# Reshaping a minibinder against a Cutibacterium acnes N-acetyltransferase

The starting design is a 93-residue minibinder with one strand and four helices. It lays its strand alongside a strand of the target, an N-acetyltransferase from Cutibacterium acnes, and rests its helices on the neighbouring surface.

Target sequence: MGSGGRGSRTRIKKRCEDFSRSNAPTDRPKSPGGRALRHPKPWELEVQSYFRDRGCGRAKKRGTRRLLLARRSGVIVAAADTEVSISKDGDGSYVNFFICAVAINVSERGKGGRLARELVQVLKDCAVQKAREGGLPRAKVYGRIDANNEPSVHLVDDMGFELEQMESVHLQTWSTMLGV

Starting binder: MIEEYDYDDEEILVEFFVFLSYLSGGDMDEDEILANAKRLAKNFIRMQRLTDLIPPEKLEEFQSSISPLISDLSLSNEEFMERFLEKYDEVMA

Predicted structure:
């Protein structure tokens, strides 16, 4: 009777090394001496960063935040954290749709990236819908990707994003401007 | 199926924090993960509600006082909440 949780735990445990964050430069500290982690419980650090950064937001900022969850058979297999604002450039105002973080369960890898592609397409569709609701002609979708995360870089490149800026030697900003 | 949620549904937050804990951790006790996720979800909502009560003119002072706590990697989430509440009480005094 006590083995029901083992199946779940085993499946999720295989997932831990695949945690991917598209925008968390302050949420992934490196050790001062070049070692990535000195925290006694590294997994707590990832959860702590998310908890603290997102939990201290104001009501106004909360209204701009959405959590997207992908489920398969009642189990969360992917999540995305997004933030929406309105920005302006020489061509006028547009929706600024920030993909703060994306995490995908390892059980979904090896399927040609189908879930990841579906999630990104939903995110693009959400951004366009926000622009439509706001009466704006454009939506910019963007996120930050570790340059060493080659699958994610290839995915967004394939989906029409362009490298906009190098934030550091290892962190890239990718974006796409979508018409409504 | 992909669905969009606000960050104010405690049950959704519990599921989300469980998901993150498994993605972040190694060999962990499932009951401990669930109990921790429930505590995180309650405190997450509590922090949001308390922050909403801070008068706008005091908000920058409060944010400045908690900013070092957010980045302090040595604090457990329980210790963080204790410090958060202390700073909240100070700014609201």
């Amino acid at each position: 009777m006590g083995s029901g949780g083992r199946g779940s735990r085993t499946r999720i445990k295989k997932r831990c090394e695949d945690f991917s964050r598209s925008n968390a430069p302050t949420d992934r500290p490196k050790s001062p001496g070049g070692r990535a982690l000195r925290h006694p419980k590294p997994w707590e650090l990832e959860v702590q960063s998310y908890f603290r950064d997102r939990g201290c937001g104001r009501a106004k900022k909360r209204g701009t935040r959405r959590l997207l969850l992908a489920r398969r058979s009642g189990v969360i297999v992917a999540a995305a954290d997004t933030e929406v604002s309105i920005s302006k450039d020489g061509d006028g105002s547009y929706v600024n749709f920030f993909i703060c973080a994306v995490a995908i369960n390892v059980s979904e890898r090896g399927k040609g990236g189908r879930l990841a592609r579906e999630l990104v397409q939903v995110l693009k569709d959400c951004a366009v819908q926000k622009a439509r609701e706001g009466g704006l002609p454009r939506a910019k979708v963007y996120g930050r990707i570790d340059a060493n995360n080659e699958p994610s870089v290839h995915l967004v490149d394939d989906m029409g994003f362009e490298l906009e800026q190098m934030e550091s030697v290892h962190l890239q900003t990718w974006s796409t401007m979508l018409g409504v | 199926m992909i669905e969009e949620y606000d960050y104010d549904d405690e049950e959704i937050l519990v599921e989300f924090f469980v998901f993150l804990s498994y993605l972040s951790g190694g060999d962990m006790d499932e009951d401990e993960i669930l109990a921790n996720a429930k505590r995180l979800a309650k405190n997450f909502i509590r922090m949001q509600r308390l922050t909403d009560l801070i008068p706008p003119e005091k908000l920058e002072e409060f944010q400045s006082s908690i900013s070092p706590l957010i980045s302090d990697l040595s604090l457990s989430n329980e210790e963080f909440m204790e410090r958060f509440l202390e700073k909240y009480d100070e700014v609201m005094a």

The binder's strand pairs with the backbone of target Leu67, Leu69 and Arg71. Helix 1 reaches target Trp43, Tyr50 and Ala79, while the other helices gather around target Phe51, Arg52 and Cys56. All structures and outcomes here are computed rather than measured, with each model scored where the two proteins meet. Each candidate adds mutations to the reference, the best binder so far.

## Asp52 to Glu, Leu69 to Ile, Leu75 to Tyr

What follows from changing Asp52 to Glu, Leu69 to Ile and Leu75 to Tyr? The set is predicted to be harmless but no help, so the reference stays. In helix 2, the longer Glu52 loses the salt bridge to target Arg62. Residue 69 in helix 3 still only grazes target Arg52. Loop residue 75 keeps its backbone hydrogen bond to that arginine, a kind of contact that can survive a side-chain swap.

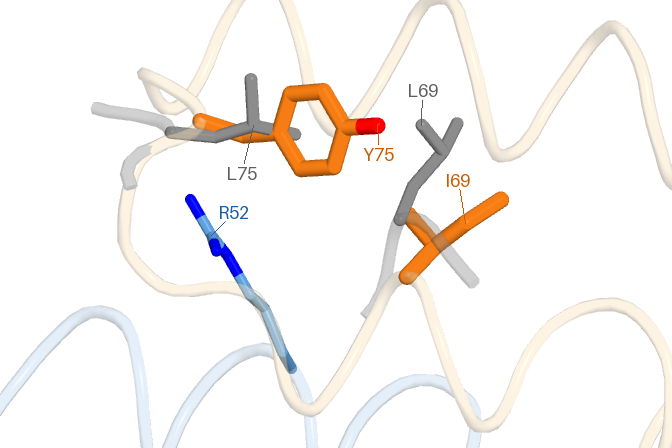
Leu75 to Tyr and Leu69 to Ile beside target Arg52, with old side chains gray, new ones orange and target residues blue. Here and below, any dashes link polar atoms that lie close in one sampled model; the text counts only contacts that most of the models share.

## Ser21 to Thr, Leu59 to Phe, Asp72 to Arg

How does the binder take Ser21 to Thr, Leu59 to Phe and Asp72 to Arg? Predicted affinity is lower, and the candidate is dropped. Loop residue 72 loses its backbone hydrogen bond to target Arg52, perhaps because the positive charges repel. In helix 3, Phe59 meets target Lys60 instead of Arg58, while Thr21 in helix 1 loses a faint contact with target Trp43 and Val47. The whole binder shifts.

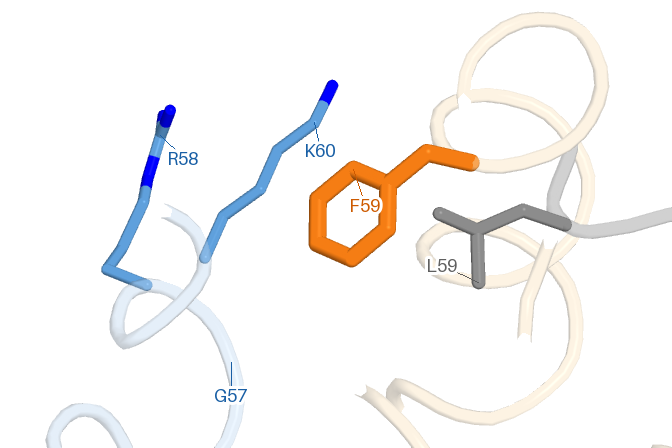
Leu59 to Phe near target Gly57, Arg58 and Lys60.

## Met1 to Gln, Glu4 to Tyr, Tyr22 to Val

What about Met1 to Gln, Glu4 to Tyr and Tyr22 to Val? The modelled interface deteriorates, so none is kept. On the strand, Gln1 preserves the backbone pairing. Tyr4 still lies against target Arg66 and Leu68 but, being uncharged, cannot form glutamate's salt bridges to target Arg66 and Lys130. In helix 1, the small Val22 no longer reaches target Ile12. Either loss could matter.

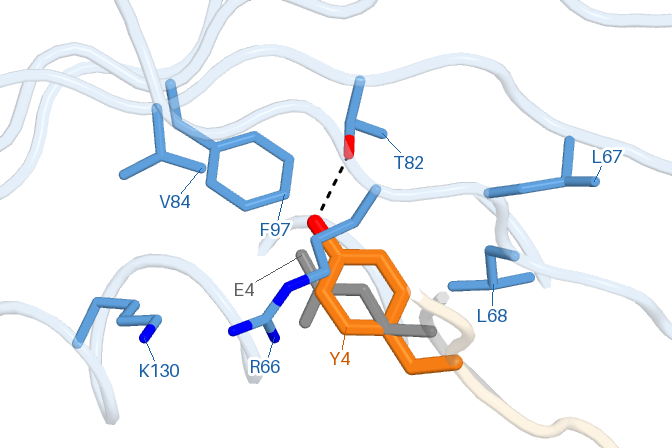
Glu4 to Tyr with target Arg66, Leu68 and Lys130.

## Asn77 to Asp, Phe80 to Lys

How does helix 4 respond to Asn77 to Asp and Phe80 to Lys? The pair is predicted to be harmful and is set aside. Phe80 lies against target Phe51, Arg52 and Cys56, whereas lysine makes a salt bridge to target Asp53. Asp77 leaves target Phe51, and the binder moves. The new charge pair seems a poor exchange for aromatic packing.

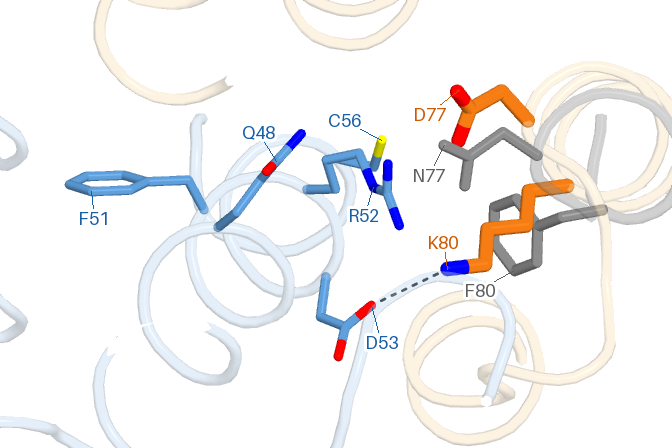
Phe80 to Lys and Asn77 to Asp among target Phe51, Arg52, Asp53 and Cys56.

## Tyr7 to Phe, Phe44 to Met, Ile66 to Val

Where do Tyr7 to Phe, Phe44 to Met and Ile66 to Val lead? Predicted affinity is higher, and this candidate becomes the reference. Lacking a hydroxyl, loop residue Phe7 rests against target Asp81 instead of hydrogen bonding to it. Met44 in helix 2 retains target Phe51, Arg54 and Gly55, and Val66 in helix 3 retains target Cys56. Elsewhere, binder Phe17 gains target Tyr50, and binder Phe19 gains target Ile104 and Asn105. Helix 1 may be seated better, though no single mutation can be credited.

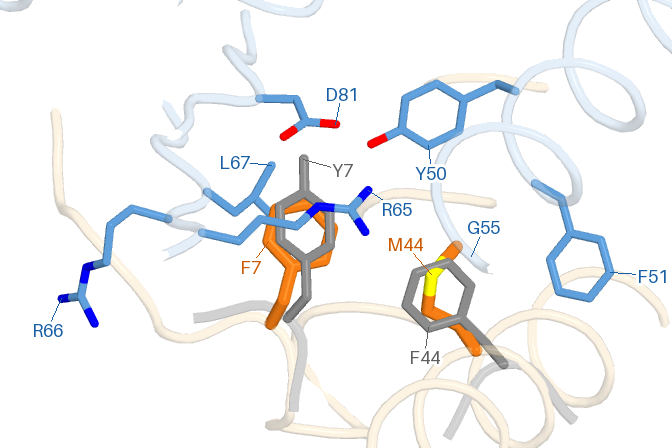
Tyr7 to Phe and Phe44 to Met with target Phe51, Gly55, Arg65, Leu67 and Asp81.

## Ile12 to Val, Asn77 to Asp

What happens with Ile12 to Val and Asn77 to Asp? The candidate is far inferior by the score and is discarded. Residue 12 in helix 1 only skims the target in either form. Asp77, however, loses asparagine's contact with target Phe51 and its hydrogen bond to target Arg52, and the binder changes position. That looks the likelier cause, even though an acid near an arginine might seem attractive.

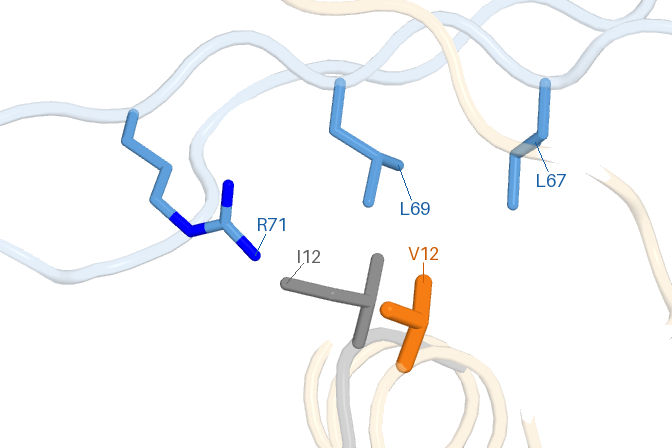
Ile12 to Val near target Leu67, Leu69 and Arg71.

## Phe16 to Leu, Leu73 to Gln, Met81 to Arg

How do Phe16 to Leu, Leu73 to Gln and Met81 to Arg fare? Predicted affinity is lower, and the reference stands. In helix 1, Phe16 spans target Tyr50, Leu67 and Ala79, but leucine reaches only Leu67, and the binder is displaced. Loop residue 73 and helix 4 residue 81 have only glancing contacts to lose, which suggests that the missing ring matters most.

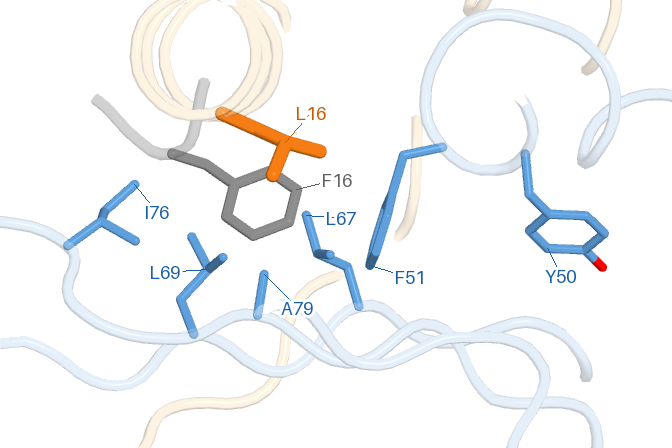
Phe16 to Leu among target Tyr50, Leu67 and Ala79.

## Glu15 to Tyr, Leu40 to Val

What is the effect of Glu15 to Tyr with Leu40 to Val? The modelled interface deteriorates sharply, and both are dropped. In helix 1, Tyr15 trades a salt bridge with target Arg71 for contact with target Arg15, Phe19 and Ile76. Val40 in helix 2 keeps target Phe51 and adds Val47. The binder settles differently, with its Phe16 leaving target Ala79, so the new contacts may come at the expense of the original fit.

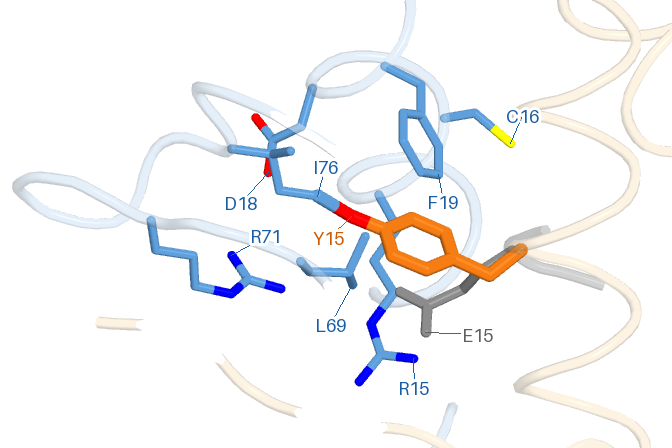
Glu15 to Tyr near target Arg15, Phe19, Arg71 and Ile76, with the old binder laid onto the new pose.

## Glu3 to Val, Tyr5 to Phe, Phe80 to Asp

What comes of Glu3 to Val, Tyr5 to Phe and Phe80 to Asp? They are predicted to be very harmful and are not kept. The candidate cannot be placed reliably on the target, so it offers no contacts to explain the result. In the reference, strand residues 3 and 5 pair through their backbones, while Phe80 covers a partly nonpolar patch that plausibly suits aspartate poorly.

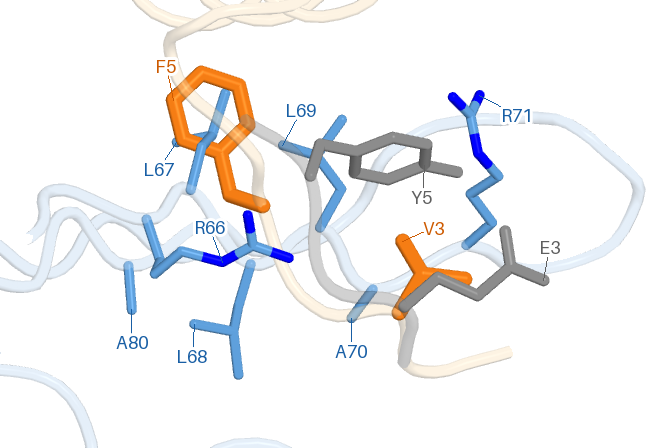
Tyr5 to Phe and Glu3 to Val by target Leu67, Leu69 and Arg71, with the candidate laid onto the reference's pose.

## Phe16 to Val, Met47 to His, Phe80 to Asp

And if the mutations are Phe16 to Val, Met47 to His and Phe80 to Asp? Predicted affinity is much lower, so the reference remains. Val16 touches target Leu69 in place of the ring's partners. His47 in helix 2 and Asp80 make no lasting contact, and the binder shifts. Both replace side chains that cover target Phe51, so lost hydrophobic packing is a likely explanation.

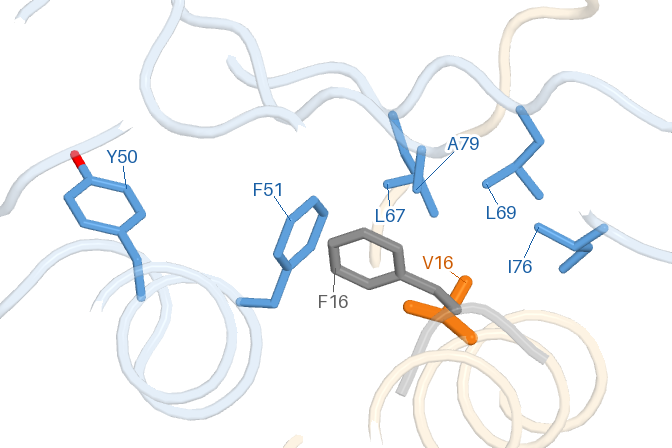
Phe16 to Val with target Tyr50, Leu67, Leu69 and Ala79.

## Asp6 to Val, Leu73 to Pro, Phe80 to Ile

How does a candidate with Asp6 to Val, Leu73 to Pro and Phe80 to Ile compare? By the score it is greatly inferior, and it goes no further. On the strand, Val6 touches target Arg66 but forfeits the salt bridge. Ile80 keeps target Arg52 while losing Phe51 and Cys56, hinting that hydrophobicity without the ring's reach is insufficient. Pro73, like the leucine, makes only slight contact.

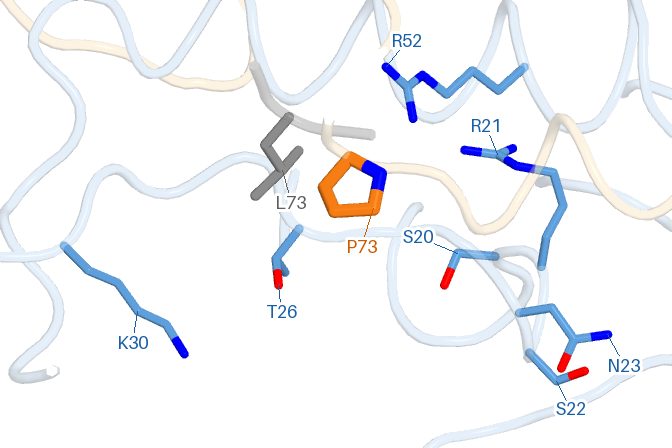
Leu73 to Pro near target Thr26, Lys30 and Arg52.

## Arg39 to Gln, Thr51 to Ile, Ser71 to Glu

What do Arg39 to Gln, Thr51 to Ile and Ser71 to Glu bring? The modelled interface improves, and all three enter the reference. In helix 2, Thr51 leans on target Arg58, whereas Ile51 meets target Cys56 and makes a backbone hydrogen bond to target Arg62. A larger nonpolar side chain may suit the cysteine's surroundings. Binder residues 39 and 71 have no steady partners before or after, though indirect effects remain possible.

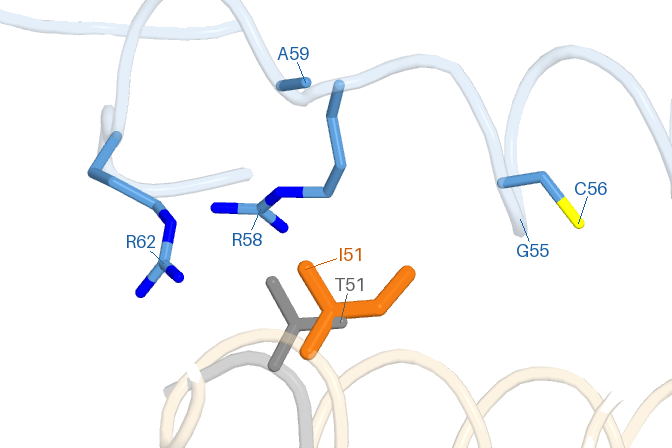
Thr51 to Ile beside target Cys56, Arg58 and Arg62.

## Ile54 to Leu, Gln63 to Glu, Leu73 to Pro

How do Ile54 to Leu, Gln63 to Glu and Leu73 to Pro play out? Predicted affinity is about the same, and the reference is retained. Loop residue 54 keeps its backbone hydrogen bond to target Arg62. Glu63 in helix 3 gains a salt bridge to target Lys60, while Pro73 loses marginal contacts. An added charge pair does not guarantee a gain.

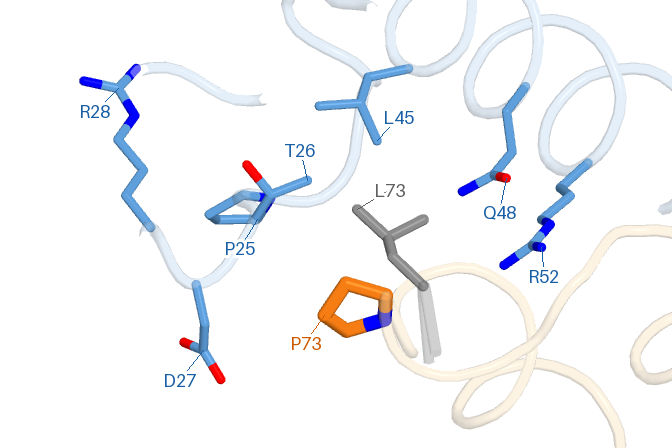
Leu73 to Pro near target Arg28, Leu45, Gln48 and Arg52.

## Met44 to Phe, Leu73 to Phe

What results from Met44 to Phe and Leu73 to Phe? They are predicted to be harmless, without an advantage, and are not adopted. The restored Phe44 keeps methionine's partners and adds target Tyr50, and Phe73 settles against target Leu45. Both sites appear to have room for a ring, but the contacts do not explain why it earns nothing.

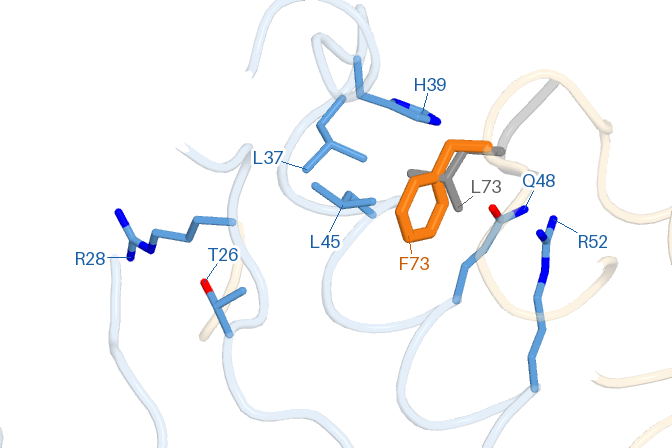
Leu73 to Phe with target Arg28, Leu45, Gln48 and Arg52.

## Ser24 to Asn, Gln63 to His

Where do Ser24 to Asn and Gln63 to His leave the design? The pair is predicted to be helpful and gives a new reference. In helix 1, the longer Asn24 keeps target Trp43 and also reaches Glu46. His63 lays its ring against target Ala59 and Lys60, which glutamine merely brushes, and binder Met47 gains target Cys56. Closer fit by either polar side chain could account for the gain.

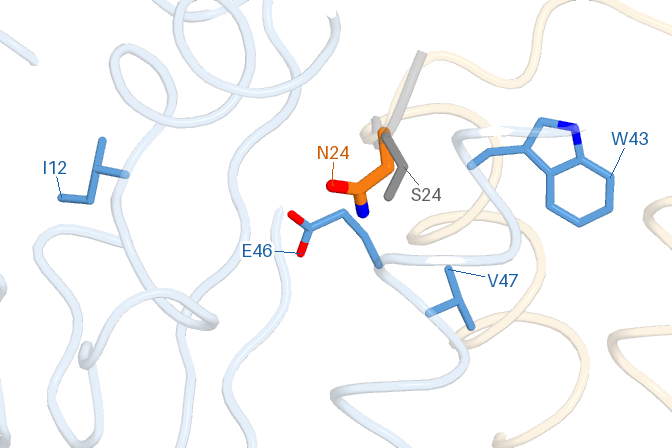
Ser24 to Asn beside target Trp43, Glu46 and Val47.

## Glu3 to Thr, Phe17 to Leu, Leu75 to Met

What changes with Glu3 to Thr, Phe17 to Leu and Leu75 to Met? Predicted affinity is lower, so the mutations are left out. Thr3 maintains the strand pairing with target Leu69, and Met75 keeps the backbone bond to target Arg52 while adding one to Gln48. In helix 1, Leu17 holds target Tyr50 but loses Val47 and Phe51, making the absent ring the likeliest cause.

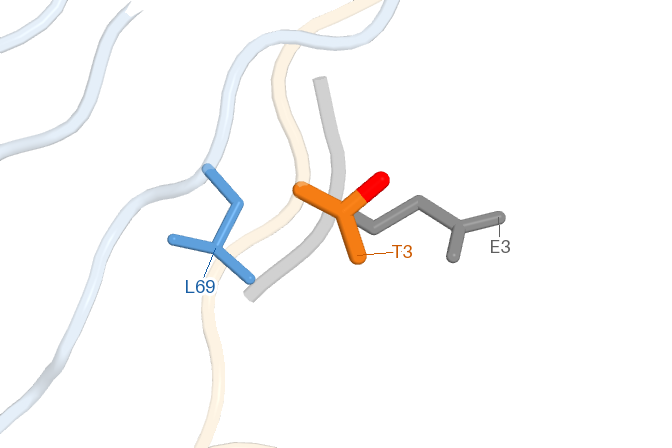
Glu3 to Thr beside target Leu69.

## The resulting design

The best design is the one reached with Ser24 to Asn and Gln63 to His. It also carries Tyr7 to Phe, Arg39 to Gln, Phe44 to Met, Thr51 to Ile, Ile66 to Val and Ser71 to Glu. It is far superior to the start by the score, and its interface is predicted with confidence.

Final binder: MIEEYDFDDEEILVEFFVFLSYLNGGDMDEDEILANAKQLAKNMIRMQRLIDLIPPEKLEEFHSSVSPLIEDLSLSNEEFMERFLEKYDEVMA

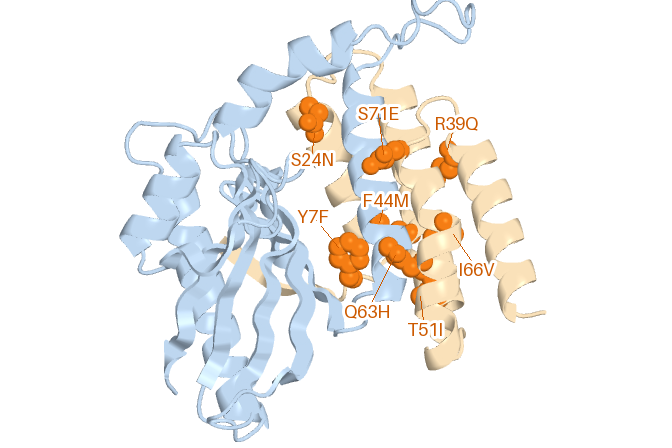
The whole final complex, with the target pale blue, the binder pale orange and side chains that differ from the start as orange spheres.

## What this target wants from a binder

The predictions favor a binder strand paired with the target's backbone, supported by acidic side chains: Glu4 and Asp6 facing target Arg66, and Glu15 on helix 1 facing target Arg71. They also favor aromatic rings at binder positions 16, 17 and 80, which together cover target Tyr50, Phe51 and Cys56, with nonpolar neighbours such as Met47 and Val66. A neutral Asn77 suits target Arg52.

Binder Phe7, Asn24, Ile51 and His63 accompany predicted gains, though mutations always arrive in groups and individual roles are inferred. Position 44 appears to accept methionine or phenylalanine, and loop position 73 seems tolerant.

The predictions argue against shrinking the central rings, placing a charge at binder position 77 or 80, or exchanging the acids at 4, 6 and 15 for uncharged side chains. They favor refining the existing fit, since every candidate that shifts the binder on the target has lower predicted affinity.